# Reshaping an antibody against a bacterial pleckstrin homology domain

The target is a bacterial pleckstrin homology domain-containing protein.

Target sequence: MIDFQNKSFLKMKQDSSFSKKVHELIAQGEEILDSYKSMRDGVVFTTMRIIVINVQGLTGKKVDYTSIPYKRINVYSIETAGTFDMDAELDIFISGIGKLRFEFRGRSDIREISRYISQAII

Starting antibody Fv, numbered sequentially along each chain: VH: QVQLVQSGAEVKKPGSSVKVSCKASGGSDNNRGISWVRQAPGQGLEWMGGINPISGITNYAQKFQGRVTITADESTSTAYMELSSLRSEDTAVYYCARSLSPGINAFDIWGQGTMVTVSS VL: DIQMTQSPSTLSASVGDRVTITCRASRDISKWLAWYQQKPGKAPKLLIYLATRLQSGVPSRFSGSGSGTEFTLTISSLQPDDFATYYCQQNYDFTALTFGGGTKVEIK

This is the structural model for those sequences.
């Protein structure tokens, strides 16, 4: 179970492996927009939500899929290290629940990630 | 199977208005946007505007701003496009089209088209 | 507004040919591009969305590629049903969608 008080997902790189697994969980009319992975964890952006994949335990057999509808995000912030093609951070805040942090690396386009959220929120 | 059925062809005089309807049937999904696209004879496709079914926000192409009004009636699953101050250049086929998914404005379902002829 | 420029405007081809149509955006639109097919007197039909994704029910001979400013629609082996006009469309700017000028594919 994800701890929303101060959970961070570090060194996320664009990777399609979780897209396939999440495809079984999405609703009719929902599309996967982008997918990121760190060591064992992932984040998938869809047209409607963020799906956080948290692989747990020493064996990795327990996998949590946490859905965060864009409409339920109260605040999000983006921090970059100077240019858009460098490391960037996304913080999301959900009132009454907590905060999640994602660190993106490599050729991630944080402007695209911001667009996924803002298109759904306005 | 979802279908978009549009109102019939219209002949209008310059300066008048036209209102075209677009009814969704066959198990419609109300969380998908509707856009209006026109095509003058022998010409390409031109987006006029659309409505977000969740927020109710409309966006209009700058060319049509002030002349076009797009509305939706959720109770009848019908969208409307009204174009005012018609000119001969507005002679075209008018399509309604449904967005593939929230946040993806690519159109997977189209109405049959409504021919609007503006002549004096 | 984002201008979409298609080339060529007209293309003559024979059944079995590999056909390539290009579309250029006036600014970076990432992957937010769709391709449509239109036959005379008919509404457009969606082929490709998000630059590379094949719409359900579209034959696998159709494919899309590209990102940023340059995009390509490819028909690997042209069939009689594929003689039509093809349009690209950006949906990067959701407040001002724009189409390319079209590419008519004709029988050689």
């Amino acid at each position: 179970m994800i701890d929303f008080q101060n959970k961070s997902f570090l060194k996320m790189k664009q990777d399609s492996s979780f897209s396939k697994k999440v495809h079984e969980l999405i609703a009719q009319g929902e599309e996967i927009l982008d997918s990121y992975k760190s060591m064992r964890d992932g984040v998938v952006f869809t047209t409607m939500r963020i799906i956080v994949i948290n692989v747990q335990g020493l064996t990795g057999k327990k996998v949590d899929y946490t859905s965060i509808p864009y409409k339920r995000i109260n605040v999000y912030s983006i921090e970059t290290a100077g240019t858009f093609d460098m490391d960037a951070e996304l913080d999301i805040f959900i009132s009454g629940i907590g905060k999640l942090r994602f660190e993106f690396r490599g050729r991630s386009d944080i402007r695209e990630i911001s667009r996924y959220i803002s298109q759904a929120i306005i | 199977q979802v279908q978009l059925v549009q109102s019939g062809a219209e002949v209008k005089k310059p300066g008048s208005s036209v209102k075209v309807s677009c009814k969704a049937s066959g198990g419609s999904d109300n969380n998908r946007g509707i856009s209006w696209v026109r095509q003058a004879p022998g010409q390409g496709l031109e987006w006029m505007g659309g409505i977000n079914p969740i927020s109710g926000i409309t966006n209009y192409a700058q060319k049509f701003q002030g002349r076009v009004t797009i509305t939706a009636d959720e109770s009848t699953s019908t969208a409307y496009m009204e174009l005012s101050s018609l000119r001969s250049e507005d002679t075209a086929v008018y399509y309604c089209a449904r967005s593939l998914s929230p946040g993806i404005n690519a159109f997977d379902i189209w109405g049959q088209g409504t021919m609007v002829t503006v002549s004096s | 507004d984002i201008q979409m420029t298609q080339s060529p405007s007209t293309l003559s081809a024979s059944v079995g040919d590999r056909v390539t149509i290009t579309c250029r955006a006036s600014r970076d639109i990432s992957k937010w591009l769709a391709w449509y097919q239109q036959k005379p007197g008919k509404a457009p039909k969606l082929l490709i969305y998000l630059a590379t994704r094949l719409q359900s029910g579209v034959p696998s001979r159709f494919s899309g590629s590209g990102s940023g400013t340059e995009f390509t629609l490819t028909i690997s082996s042209l069939q009689p049903d594929d003689f039509a006009t093809y349009y690209c469309q950006q949906n990067y700017d959701f407040t001002a969608l724009t189409f390319g000028g079209g590419t008519k594919v004709e029988i050689k």

Every structure and outcome here comes from computational prediction, and none has been measured.

## The CDR3 loops

Round 1 combines G103L in the heavy chain (HC) with Y92F in the light chain (LC); residues without a chain label are the target's. HC G103 only grazes Q119, while LC Y92 rests against R115 and hydrogen-bonds to it through the backbone. For this pair, predicted binding goes down. The leucine reaches T47, Y116 and Q119, but the phenylalanine keeps only the backbone bond, HC S101 loses G29, and HC I104 leaves E31 and L33. The losses may outweigh the gains, though neither replacement can be singled out.

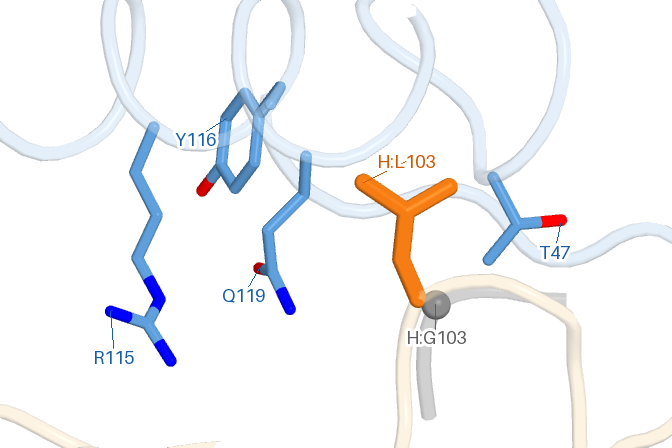
HC G103L near T47, Y116 and Q119, with the old side chain gray, the new one orange and target residues blue. The close-ups each come from a single predicted structure, whose polar contacts are dashed; only those that persist from model to model count as bonds in the text.

Round 2 tries LC D93N, at an aspartate with no steady target contact. In silico, this should lower affinity. The variant cannot be placed confidently on the target, and the contacts do not explain why.

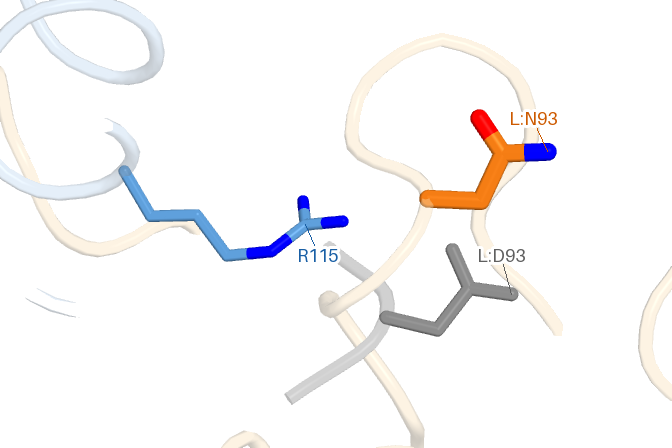
LC D93N beside target R115.

## The light chain against E112 and the E31–D34 stretch

Round 3 makes LC S30L, replacing a serine that hydrogen-bonds to E112. According to the structural model, binding is essentially unaffected, so the serine stays. The leucine lies against R111 and E112, and LC D28 gains a salt bridge to R111. The new contacts may roughly repay the lost bond.

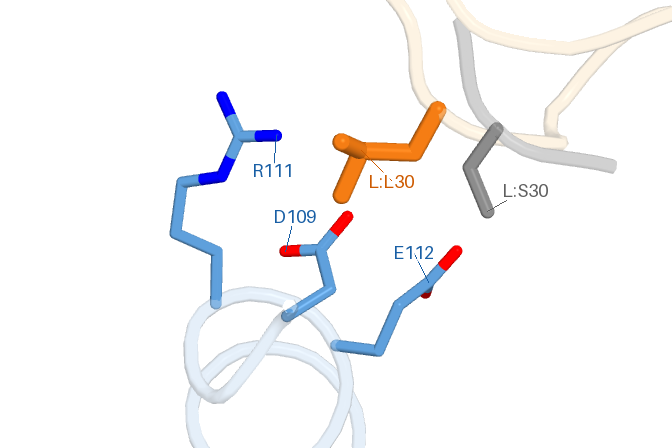
LC S30L with target D109, R111 and E112.

Round 4 pairs LC S30R with LC Y92F, changing the serine bonded to E112 and the tyrosine on R115. The prediction places the pair below the running best. With no reliable pose, the cause stays open.

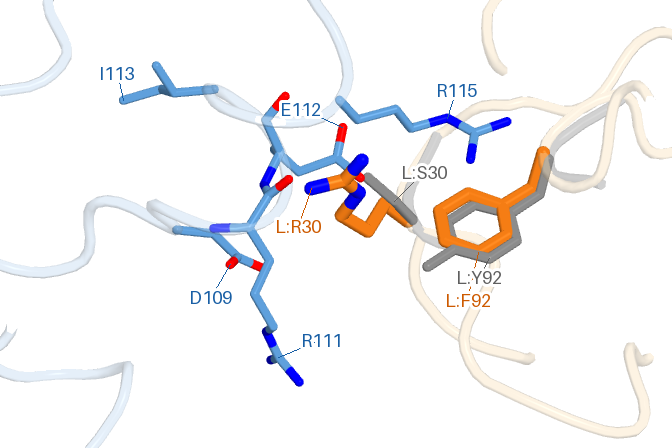
LC S30R and LC Y92F laid onto the earlier design's pose, near R111, E112 and R115.

Round 5 tests LC Y49F, at a framework tyrosine that both leans on E31 and hydrogen-bonds to it. With this replacement, the binder is expected to grip the target worse. The ring still touches E31, but the bond is gone, and HC I104 loses E31 too. The hydroxyl probably matters more than the heavy-chain contacts gained at M48, K71 and I122.

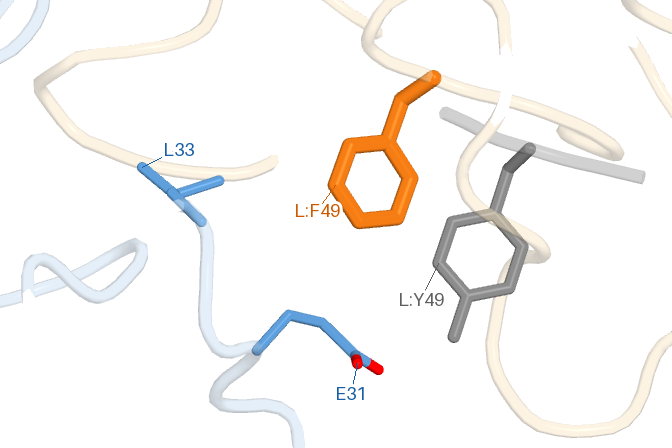
LC Y49F beside target E31 and L33.

Round 6 makes LC W32Y. The tryptophan lies against L33, R115 and Y116 and hydrogen-bonds to E112. Here predicted binding drops sharply, and no convincing pose emerges. A smaller ring likely cannot span those residues while also reaching E112.

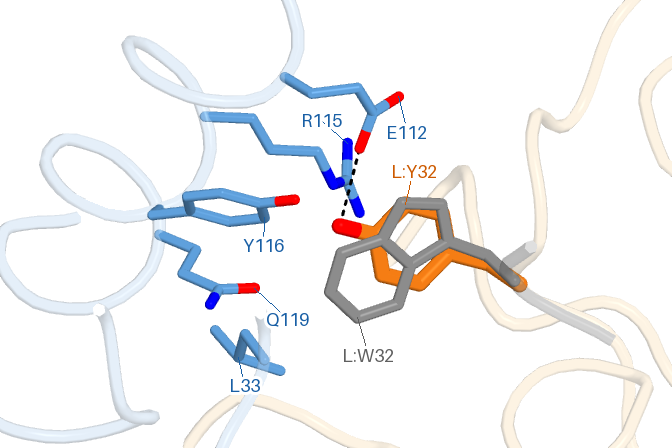
LC W32Y among target L33, E112, R115 and Y116.

Round 7 brings together HC G33A, HC I104N, LC K31R and LC Y92L. The glycine has no steady contact, the isoleucine covers E31, L33 and T47, the lysine hydrogen-bonds to Y116 and the L33 backbone, and the tyrosine holds R115. In silico, the set should lower affinity greatly. The pose is uncertain. Putting a polar amide in the isoleucine's place is a plausible cost, but nothing isolates it.

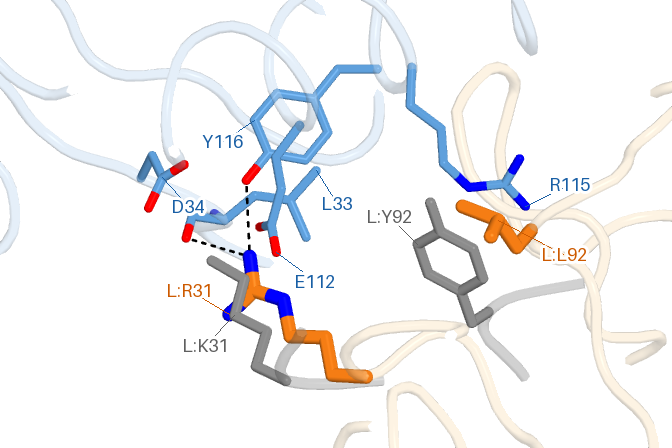
LC K31R and LC Y92L near target L33, D34, R115 and Y116.

Round 8 tries LC K31Y alone, at the lysine bonded to L33 and Y116. According to the structural model, binding decreases steeply. No dependable pose remains, but with D34 and E112 nearby, this site probably prefers a flexible cation to a neutral ring.

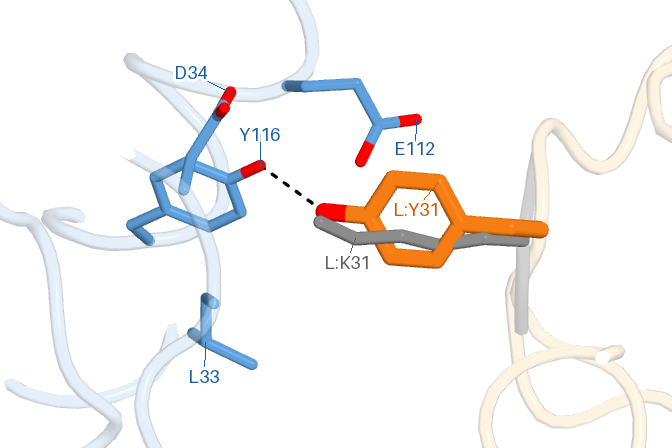
LC K31Y with target L33, D34, E112 and Y116.

Round 9 combines LC K31E, at that same lysine, with HC S101G, at a serine that hydrogen-bonds to T47 and the G29 backbone. The prediction puts this variant far below the running best, without a settled pose. Repulsion between the new glutamate and D34 or E112 would make sense, although the glycine may contribute.

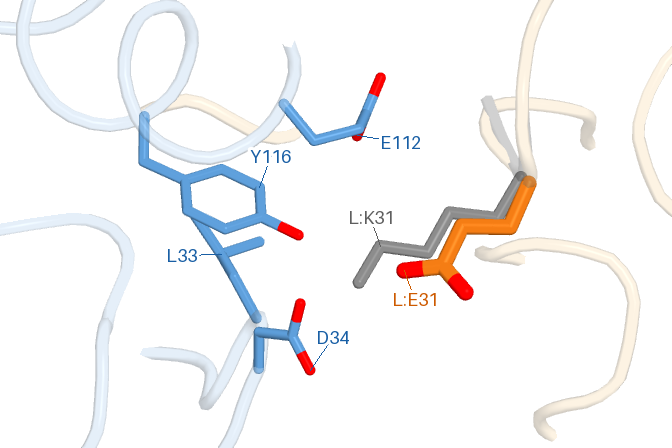
LC K31E laid onto the earlier design's pose, near D34, E112 and Y116.

Round 10 makes HC R32K and LC W32D. The arginine just brushes G29, while the tryptophan spans L33, E112, R115 and Y116. With these replacements, the binder is expected to grip far worse, and its placement is unclear. The aspartate is the likelier cause, since it removes a broad ring and brings negative charge toward E112.

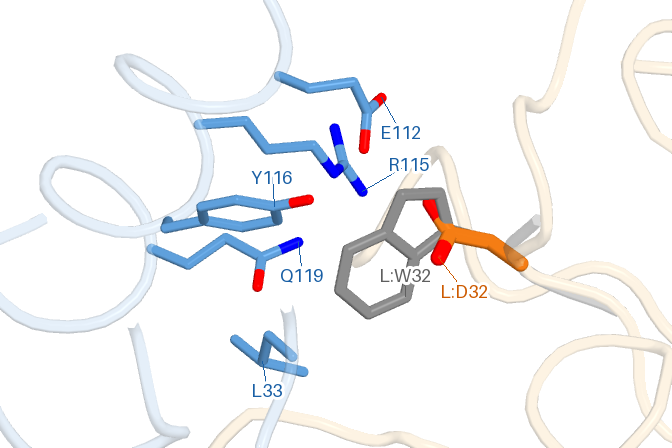
LC W32D laid onto the earlier design's pose, among L33, E112, R115 and Y116.

## CDR-H3 around T47, with its light-chain neighbors

Round 11 introduces HC S101K, LC S30A, LC Y49R and LC F94Y. HC S101 bonds to G29 and T47, LC S30 to E112 and LC Y49 to E31, while LC F94 rests on Q119. For this set, predicted binding falls a long way. Several hydrogen-bonding groups change at once, and without a trustworthy pose the cost cannot be apportioned.

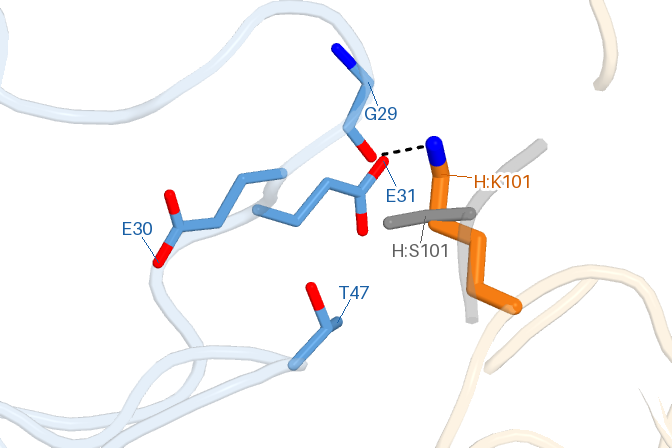
HC S101K near target G29, E31 and T47.

Round 12 tries HC G103S, at the glycine that grazes Q119. In silico, this should lower affinity severely. There is no firm pose to inspect; perhaps the hydroxyl would be buried without a partner.

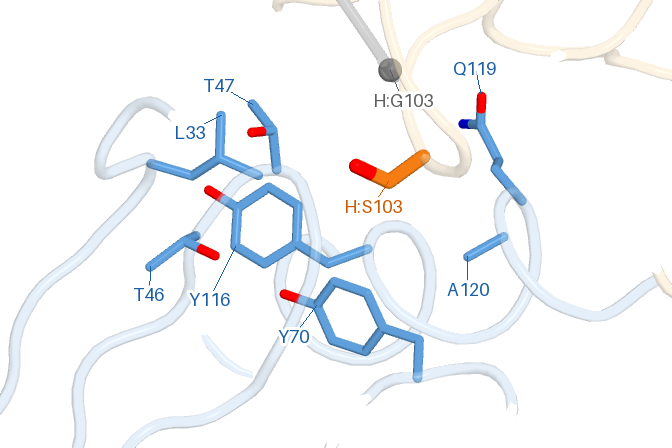
HC G103S among target T47, Y116, Q119 and A120.

Round 13, still built on the starting design, combines HC P102F, LC S30R, LC K31R and LC Y92F. The proline skims G29, T47 and M48, the serine bonds to E112, the lysine to L33 and Y116, and the tyrosine holds R115. According to the structural model, binding increases, and all four replacements enter the running best.

HC F102 now sits against A120. LC R31 keeps the lysine's hydrogen bonds and adds salt bridges to D34 and E112. LC R30 also pairs with E112 and bonds to the R111 backbone, despite the like charge there, while LC F92 retains only its backbone bond. Since LC S30R with LC Y92F fares worse in round 4, the difference appears to lie with HC P102F, LC K31R or both. Arginine's broad guanidinium suits a site between carboxylates, though round 7 shows it is no guarantee.

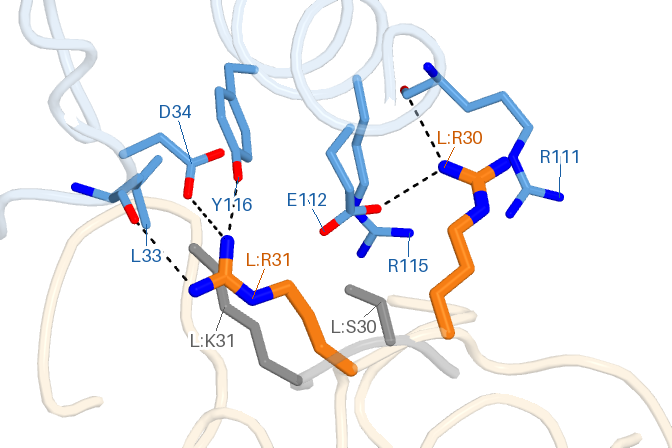
LC K31R and LC S30R with target L33, D34, R111, E112 and Y116.

Round 14 applies HC G103L alone to the new running best, where the glycine's backbone hydrogen-bonds to Q119. The prediction places it above the running best, and it is kept. The leucine settles against T47, Y116 and Q119, while HC S101 trades its hydrogen bonds for simple contact with T47 and HC I104 loses E31. Nonpolar packing likely pays for those losses. The leucine touches the same residues in round 1, so its value seems to depend on the surrounding replacements.

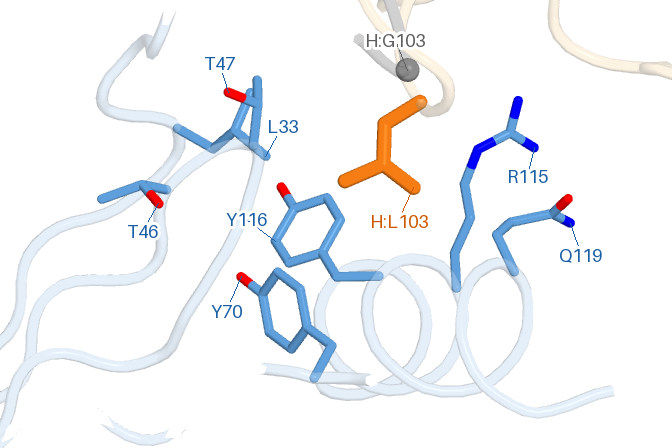
HC G103L among target L33, T47, Y116 and Q119.

Round 15 pairs HC S101A with LC F94L. The serine now merely rests on T47, and the phenylalanine on Q119. With these replacements, the binder is expected to grip better, and both are carried forward. The alanine lightly brushes G29, E31 and T47, and the leucine keeps Q119. HC I104 now covers E31 and L33, and HC N31 meets M48. Dropping a hydroxyl that no longer bonds to the target may let the loop settle, but either replacement could be responsible.

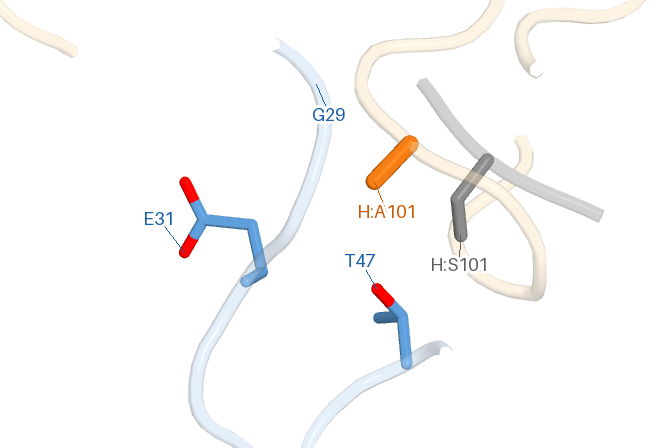
HC S101A beside target G29, E31 and T47.

## CDR-L1 on the helix

Round 16 makes HC R32N, LC R30K, LC W32Y and LC L50R. HC R32 lies on G29, LC R30 contacts R111 and salt-bridges E112, LC W32 holds E112, R115 and Y116, and LC L50 scarcely reaches L33. Here predicted binding falls steeply, with no credible pose. Losing the tryptophan may be enough, as in round 6, though the other replacements could add to it.

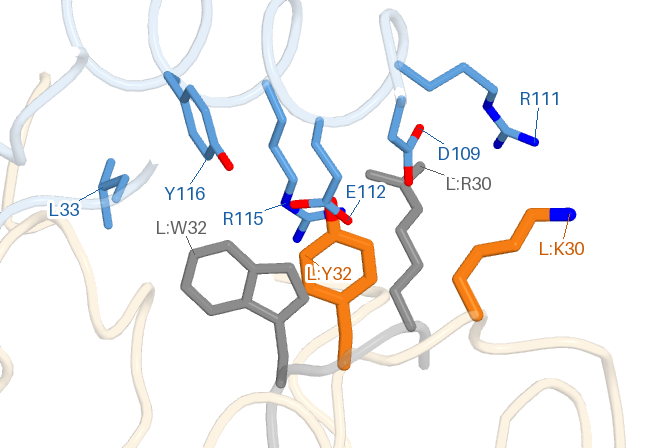
LC W32Y and LC R30K near target R111, E112, R115 and Y116.

## The whole interface

The overall best is the round 15 design, which has a confidently modelled interface and is predicted to bind far better than the start. It carries HC S101A, HC P102F, HC G103L, LC S30R, LC K31R, LC Y92F and LC F94L.

Final sequence: VH: QVQLVQSGAEVKKPGSSVKVSCKASGGSDNNRGISWVRQAPGQGLEWMGGINPISGITNYAQKFQGRVTITADESTSTAYMELSSLRSEDTAVYYCARSLAFLINAFDIWGQGTMVTVSS VL: DIQMTQSPSTLSASVGDRVTITCRASRDIRRWLAWYQQKPGKAPKLLIYLATRLQSGVPSRFSGSGSGTEFTLTISSLQPDDFATYYCQQNFDLTALTFGGGTKVEIK

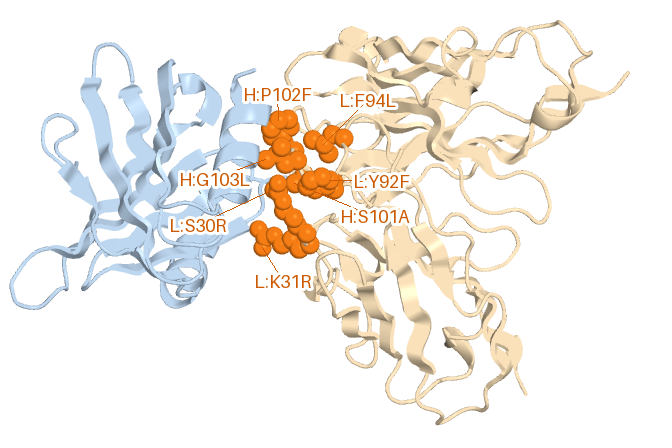
The final complex, with the target pale blue, the binder pale orange and side chains that differ from the start as orange spheres.

The predictions favor a light chain that meets the target's acids with cations and hydrogen-bond donors. Arginine at LC 31 bridges D34 and E112, tryptophan at LC 32 bonds to E112 while covering R115 and Y116, and LC Y49 and LC R53 hold E31. LC 30 is more permissive, tolerating leucine and, in suitable company, arginine. LC 91 and LC 92 engage R115 through their backbones.

In CDR-H3, they favor a nonpolar run: a small residue at HC 101, phenylalanine at HC 102 over Q119 and A120, leucine at HC 103 against Y116 and Q119, and isoleucine at HC 104 across E31, L33 and T47.

They disfavor shrinking LC W32, putting a ring or an acid at LC 31, removing the LC Y49 hydroxyl, placing serine at HC 103, and swapping LC D93 for asparagine. Context matters too: HC G103L belongs to a losing pair on the starting design, yet improves predicted binding once the round 13 replacements are in place.